Mutating a nanobody against an Actinomycetes NIPSNAP protein

The target, a NIPSNAP protein from Actinomycetes (possibly a single domain of it): MKFELRTYRASDGKMPALLARFTDHTLAIFARHGMHSVGYWLREDDPSVLVYLLWHEGDPAKNWSDFKVDPDWVAARSASEVDGSLTASIEATFLDPVEALAVGDLPTK

The starting nanobody: QVQLQESGGGLVQAGGSLRLSCAASGSSSRILTMGWYRQAPGKQREFVAISYGSNTFEAGSVKGRFTISRDNAKNTVYLQMNSLEPEDTAVYYCNVLNRQGPYWGQGTQVTVSA

In silico complex, binder last:
């Protein structure tokens, strides 16, 4: 079991399209490949940056491999990126939980 | 072991409303997310809505018609479904995530007749 923190920098002007791809396609495709959404945030100081956290069922390398060739994902990526990539950069870091510091839901603003 | 109790499905005419609920019990750790997916016959399961912290997302196809809400004191998530269309006919699955993994409800049939 692994948590994965992902940081996407959207291409200039593309954050709305990137978020729409997540809600309309990516979240469901993630879930069927054992990649479960924990939460999605924009950086307060730079809303061109999306940060999200996944929980991986099974092997993350296999999950990503299977996700990347999923026909629905291939179609969604192709359709959304006819005018260039929606992301300028992607960073990913795997995380282990520190159980003694587990907190509940993030506070509301 | 997390146990999920789903309710609120059924048969409704187009334009009508339903409210689904899903109560989670037995979690040994804090529940991270609660949400709804659906699967129509012959189709892949699709995302409907998710609640985490004070935030919610709904799929574009249901935005403005469906509203997810969560009562953290009862560990219960709701899906208020308004302006239902025949295309909303599906089995709706509650999904709950804690640090031990995802948990899925048994599914609740929603049928929208013309």
């Amino acid at each position: 079991m692994k948590f994965e923190l992902r940081t996407y920098r959207a291409s200039d002007g593309k954050m709305p399209a990137l978020l729409a791809r997540f809600t309309d396609h990516t979240l469901a495709i993630f879930a069927r490949h054992g990649m479960h959404s924990v939460g999605y945030w924009l950086r307060e100081d730079d809303p061109s940056v999306l940060v999200y956290l996944l929980w991986h069922e099974g092997d993350p390398a296999k999950n990503w491999s299977d996700f990347k060739v999923d026909p629905d994902w291939v179609a969604a990526r192709s359709a959304s990126e006819v005018d260039g990539s929606l992301t300028a950069s992607i960073e990913a870091t795997f995380l282990d939980p520190v159980e003694a510091l587990a907190v509940g839901d993030l506070p509301t603003k | 072991q997390v146990q999920l109790q789903e309710s609120g499905g059924g048969l409704v005419q187009a334009g009508g409303s339903l409210r689904l609920s899903c109560a989670a019990s037995g979690s040994s750790s804090r529940i991270l997310t609660m949400g709804w997916y659906r699967q129509a016959p012959g189709k892949q399961r699709e995302f409907v809505a998710i609640s985490y912290g004070s935030n919610t997302f709904e799929a574009g196809s249901v935005k403005g018609r469906f509203t997810i809400s969560r009562d953290n004191a009862k560990n219960t998530v709701y899906l208020q479904m308004n302006s239902l269309e025949p295309e909303d006919t599906a089995v709706y699955y509650c999904n709950v995530l804690n640090r031990q993994g995802p948990y899925w409800g048994q599914g609740t049939q929603v049928t929208v007749s013309a």

Every structure and binding outcome here was predicted by computer, not measured.

1. L97->T, in the binder's CDR3 (numbered sequentially along the chain), left the nanobody a weaker predicted binder than the starting design. Leucine had rested against target H36, V38 and W55, whereas the mutant could not be placed reliably. Threonine was probably too small and polar for this largely hydrophobic patch.

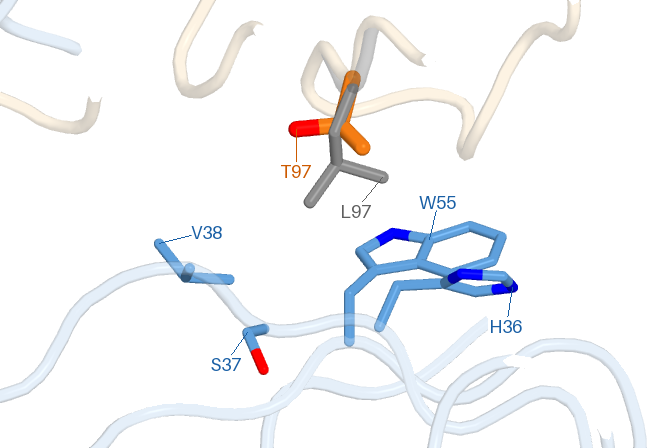
L97->T overlaid on the earlier pose, with the old side chain in gray, the new one in orange, and target H36, S37, V38 and W55 in blue. The close-ups each come from a single predicted structure, whose polar contacts are dashed; the text follows the consensus of the predictions, so the two can differ.

2. When L97->I was applied, predicted binding strengthened greatly. Isoleucine kept target H36 and V38 but gave up W55. Elsewhere, binder T33 gained a hydrogen bond to the target's V38 backbone, and binder I50 and F57 met target Y40 and F22, respectively. A side chain branched nearer the backbone, yet still hydrophobic, may have seated the whole nanobody better. This mutant became the current lead.

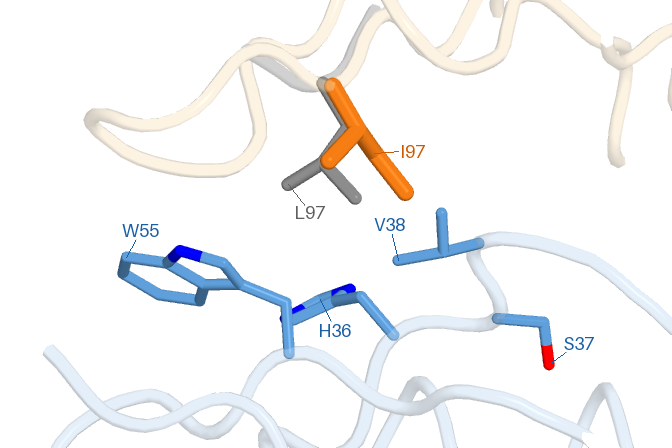
L97->I beside target H36, S37, V38 and W55.

3. Next came Y52->F in CDR2, giving a looser predicted binder than the current lead. The ring still lay against target G39, Y40 and W41, but removing the hydroxyl cost the hydrogen bond to the Y40 backbone. Binder F57 also lost target F22, and binder P102 lost target E57. Together, these losses may explain the decline in this background.

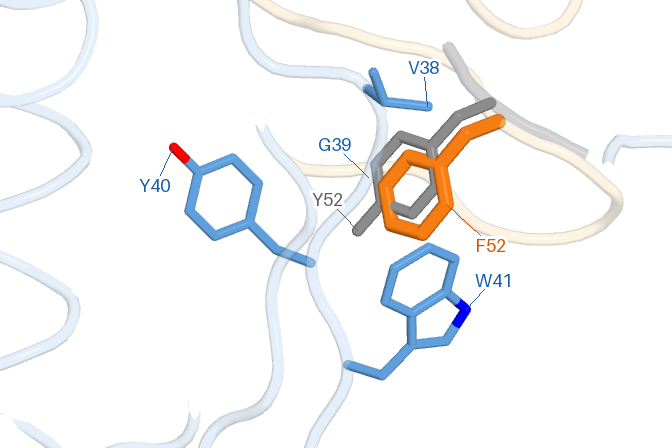
Y52->F beside target V38, G39, Y40 and W41.

4. L32->F in CDR1 was expected to weaken the complex. Both side chains touched target F3 and V38. Although binder T33 gained a hydrogen bond to the target's S37 backbone, binder T33 and I97 stopped packing against V38, and binder N72 left target T108. The larger ring seemed to unsettle its neighbours in this design.

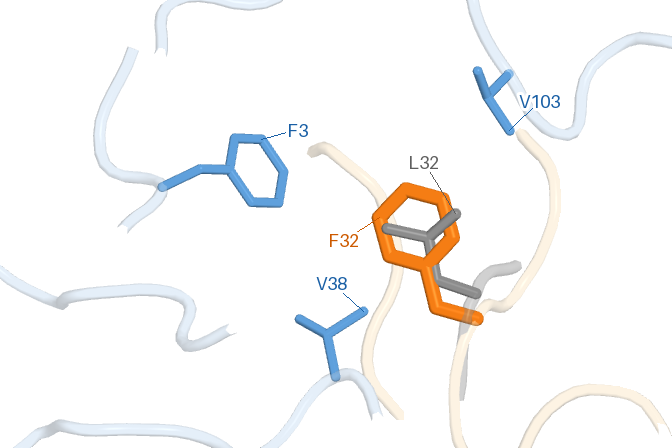
L32->F with target F3, V38 and V103.

5. Compared with the current lead, S29->P/G101->T produced far looser predicted binding. Binder S29 in CDR1 had only grazed target G104, as binder G101 in CDR3 had target W55, and no dependable pose emerged afterwards. Either mutation could have restricted its loop's shape, but their effects could not be separated.

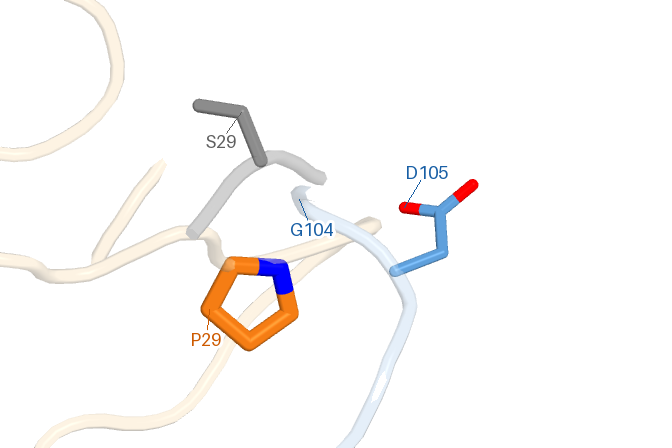
S29->P overlaid on the earlier pose, near target G104 and D105.

6. I50->A in CDR2 left the nanobody a much weaker binder in the prediction. Isoleucine had leaned on target Y40, and the mutant's placement was uncertain. Alanine's lone methyl group probably could not fill the space beside that aromatic ring.

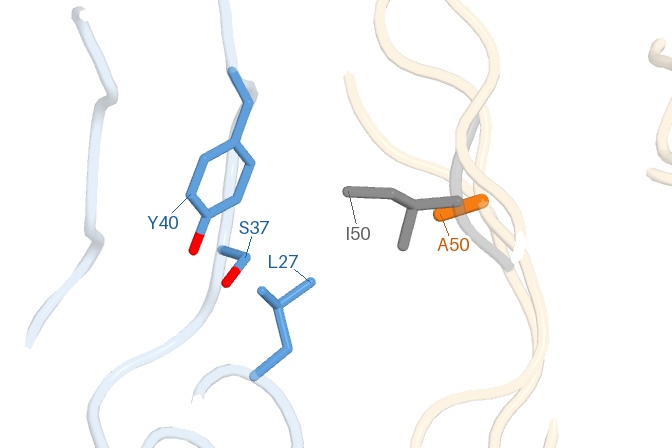
I50->A overlaid on the earlier pose, near target L27, S37 and Y40.

7. With Y52->W applied, modelled binding weakened sharply. Tyrosine had fitted along target G39, Y40 and W41, but tryptophan yielded no convincing arrangement of the complex. Its double ring may have been too bulky to lie so close to the target's strand.

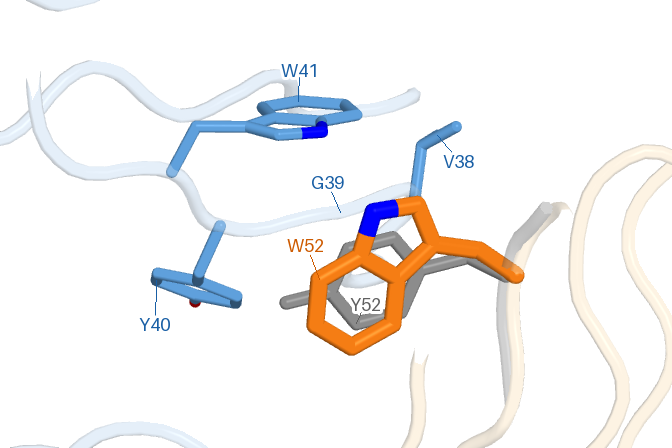
Y52->W overlaid on the earlier pose, near target G39, Y40 and W41.

8. The next mutation, R99->L in CDR3, gave a tighter predicted binder than the current lead. Arginine had touched target A102, but its salt bridge to target E99 in the starting design was already gone. Leucine kept A102 and the hydrogen bond from its own backbone to target W55, while adding packing against target F3, P97 and E99. Hydrophobic coverage apparently served better here than charge, even though binder N72 lost target T108. The mutation was carried forward.

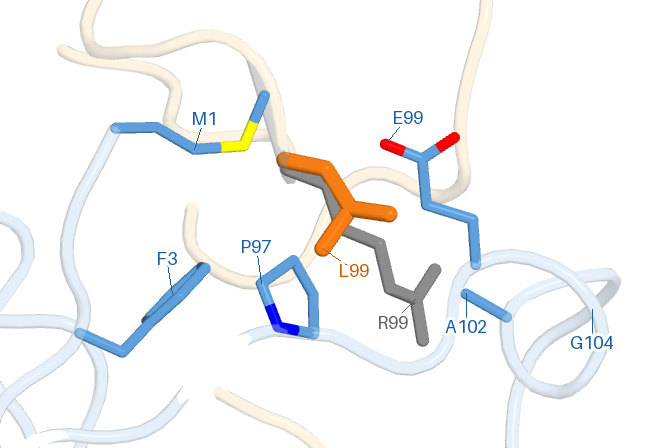
R99->L among target F3, P97, E99 and A102.

9. R30->Y/T33->A in CDR1 was expected to weaken the complex greatly. Arginine had contacted target L106, whereas tyrosine merely brushed V103 and G104. Alanine still touched target V38 but lacked the hydroxyl to bond with its backbone. Binder Y52 gained V38, yet binder F47, I50 and I97 lost target T23, Y40 and V38, respectively. These scattered losses could not be assigned to either mutation alone.

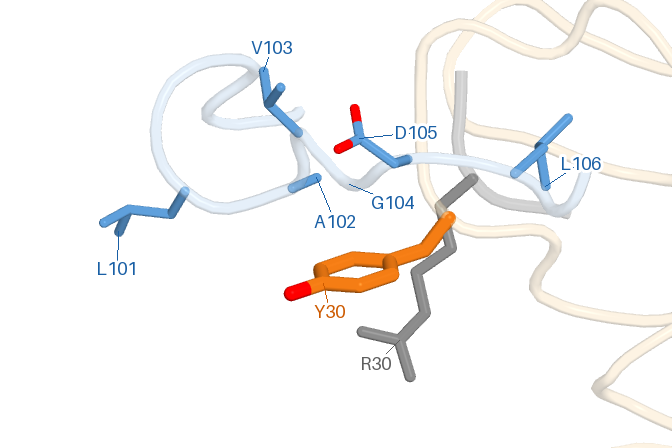
R30->Y near target V103, G104, D105 and L106.

10. Against the current lead, Y52->F/F57->L in CDR2 produced tighter computed binding. F52 again kept target G39, Y40 and W41 without the hydrogen bond. Binder F57 had touched target L19, F22, T23, L27 and Y40, of which leucine retained only T23 and Y40, so the contacts did not explain the gain. Leucine may have complemented F52, but it was never tested alone, and R99->L had arrived since mutant 3. Both mutations joined the current lead.

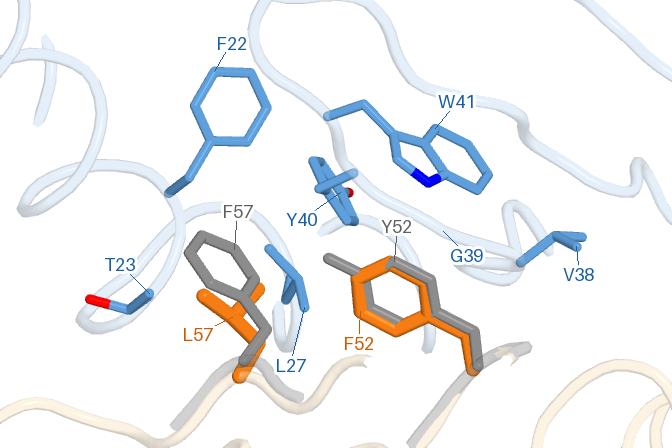
Y52->F/F57->L with target F22, T23, L27, G39, Y40 and W41.

11. L32->F, tried on this new background, left the nanobody an about equally good predicted binder. Phenylalanine preserved the contacts with target F3 and V38, this time without the losses seen in mutant 4. Its effect thus seemed to depend on the rest of the binder. The current lead kept leucine.

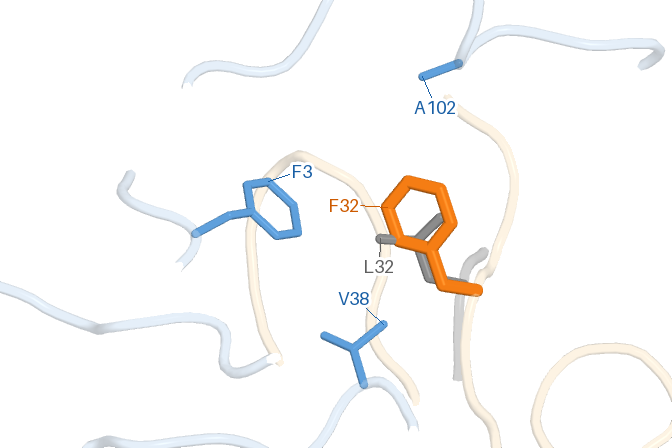
L32->F with target F3, V38 and A102.

12. When L99->A was applied, predicted binding weakened. The binder's backbone still bonded to target W55, but the packing against target F3, P97, E99 and A102 vanished. This suggested that leucine had helped through its own hydrophobic surface, beyond simply removing arginine's charge.

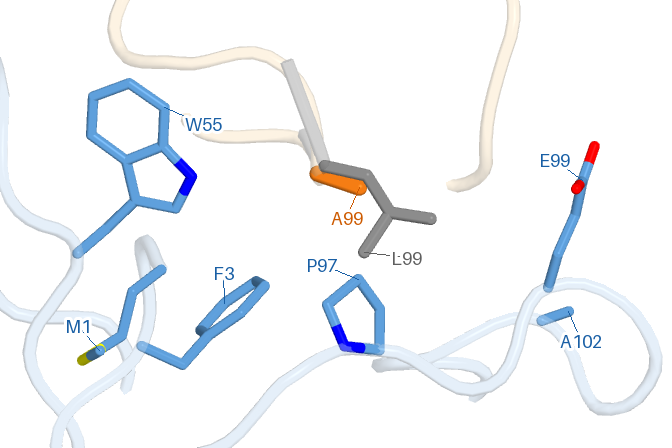
L99->A among target F3, W55, P97, E99 and A102.

13. T33->F was evaluated next, and the result was a far looser predicted binder than the current lead. Threonine had both nestled against target V38 and bonded to its backbone, while the mutant had no trustworthy pose. Phenylalanine's side chain could not supply that bond and probably crowded the strand.

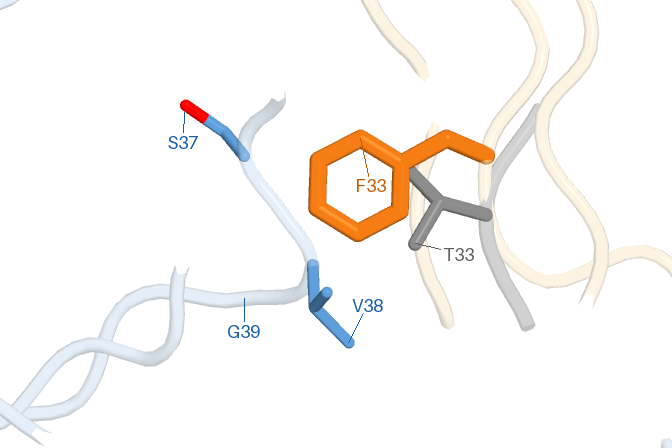
T33->F beside target S37, V38 and G39.

14. F52->P was expected to weaken the complex severely. Proline retained target G39 but lost Y40 and W41, and the hydrogen bond from the binder's G60 backbone to target D24 disappeared. Losing the aromatic packing was a likely cause, perhaps compounded by proline distorting CDR2.

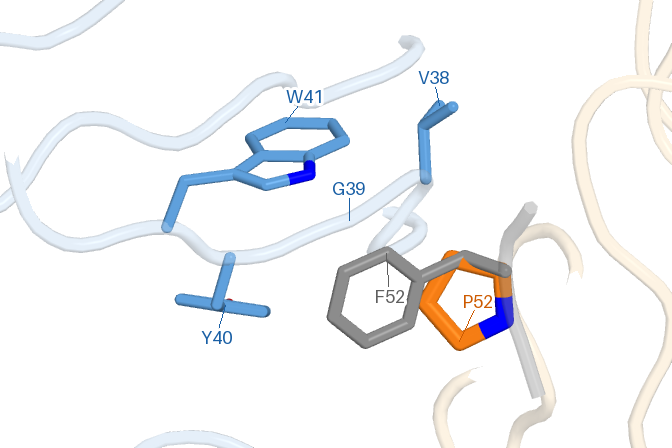
F52->P beside target V38, G39, Y40 and W41.

15. Relative to the current lead, L32->Y/T33->L produced much looser modelled binding. Tyrosine kept target F3 and V38, and leucine touched target S37 and V38, but the hydrogen bond to the V38 backbone was lost. This fitted the poor showing of the other T33 replacements, although tyrosine may have contributed.

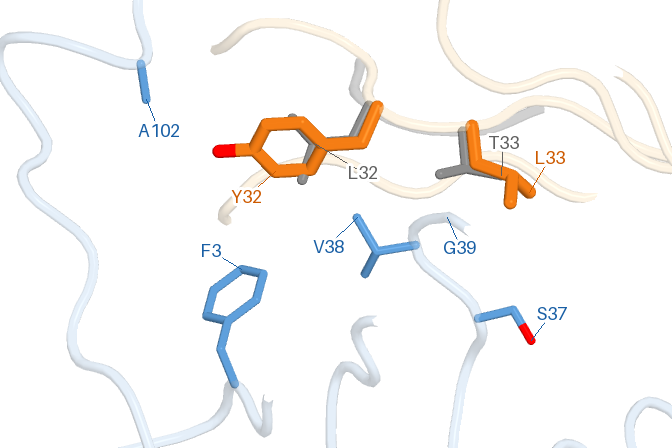
L32->Y/T33->L with target F3, S37, V38, G39 and A102.

16. L32->I/P102->S left predicted binding about as good as before. Isoleucine lost target F3 and only skimmed V38. Serine, in CDR3, kept target H36 and W55, lost E57 and added a hydrogen bond to H36. Binder Y37, F47 and I50 all gained contact with target S37, while binder F47, G60 and I97 lost target T23, D24 and H36, respectively. Gains and losses apparently balanced, and the pair was not adopted.

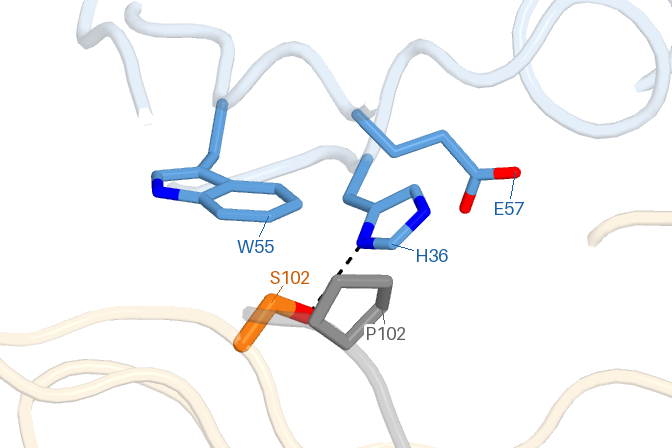
P102->S beside target H36, W55 and E57.

The best design overall was mutant 10, carrying Y52->F/F57->L/L97->I/R99->L, and it was predicted to bind far better than the starting nanobody.

Its sequence: QVQLQESGGGLVQAGGSLRLSCAASGSSSRILTMGWYRQAPGKQREFVAISFGSNTLEAGSVKGRFTISRDNAKNTVYLQMNSLEPEDTAVYYCNVINLQGPYWGQGTQVTVSA

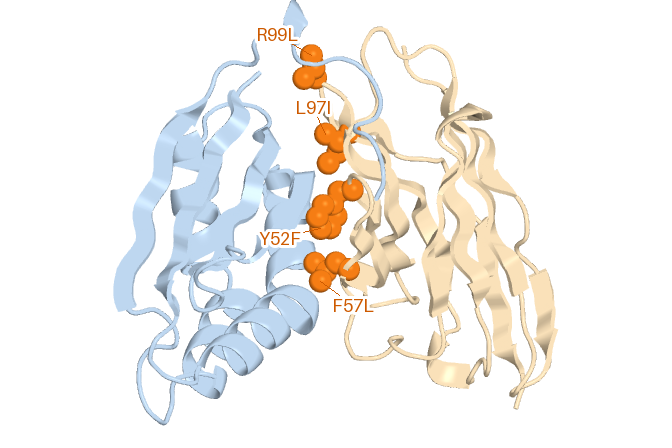
The final complex, with the target in pale blue, the binder in pale orange and the side chains that differ from the start as orange spheres.

Against this target, the predictions favored closely fitted hydrophobic side chains along its H36 to W41 strand. At binder position 97, isoleucine suited target H36 and V38 better than leucine or threonine. At binder position 99, leucine covered the patch around target F3 and A102 better than arginine or alanine. CDR2 did best with I50 against target Y40 and a single aromatic ring at position 52, where phenylalanine came out ahead only alongside L57 in the L99 background.

The predictions also favored keeping binder T33, small and able to hydrogen-bond to the target's V38 backbone. Binder position 32 tolerated some hydrophobic substitutions, depending on context, without a gain. The framework contacts of binder Y37, Q44, F47 and G60 with the target's helical T23 to R32 stretch were present in the final model but were never tested by mutation. The changes to avoid, by these predictions, were trimming binder position 50 or 99 to alanine, placing tryptophan or proline at 52, replacing T33, and combining S29->P with G101->T.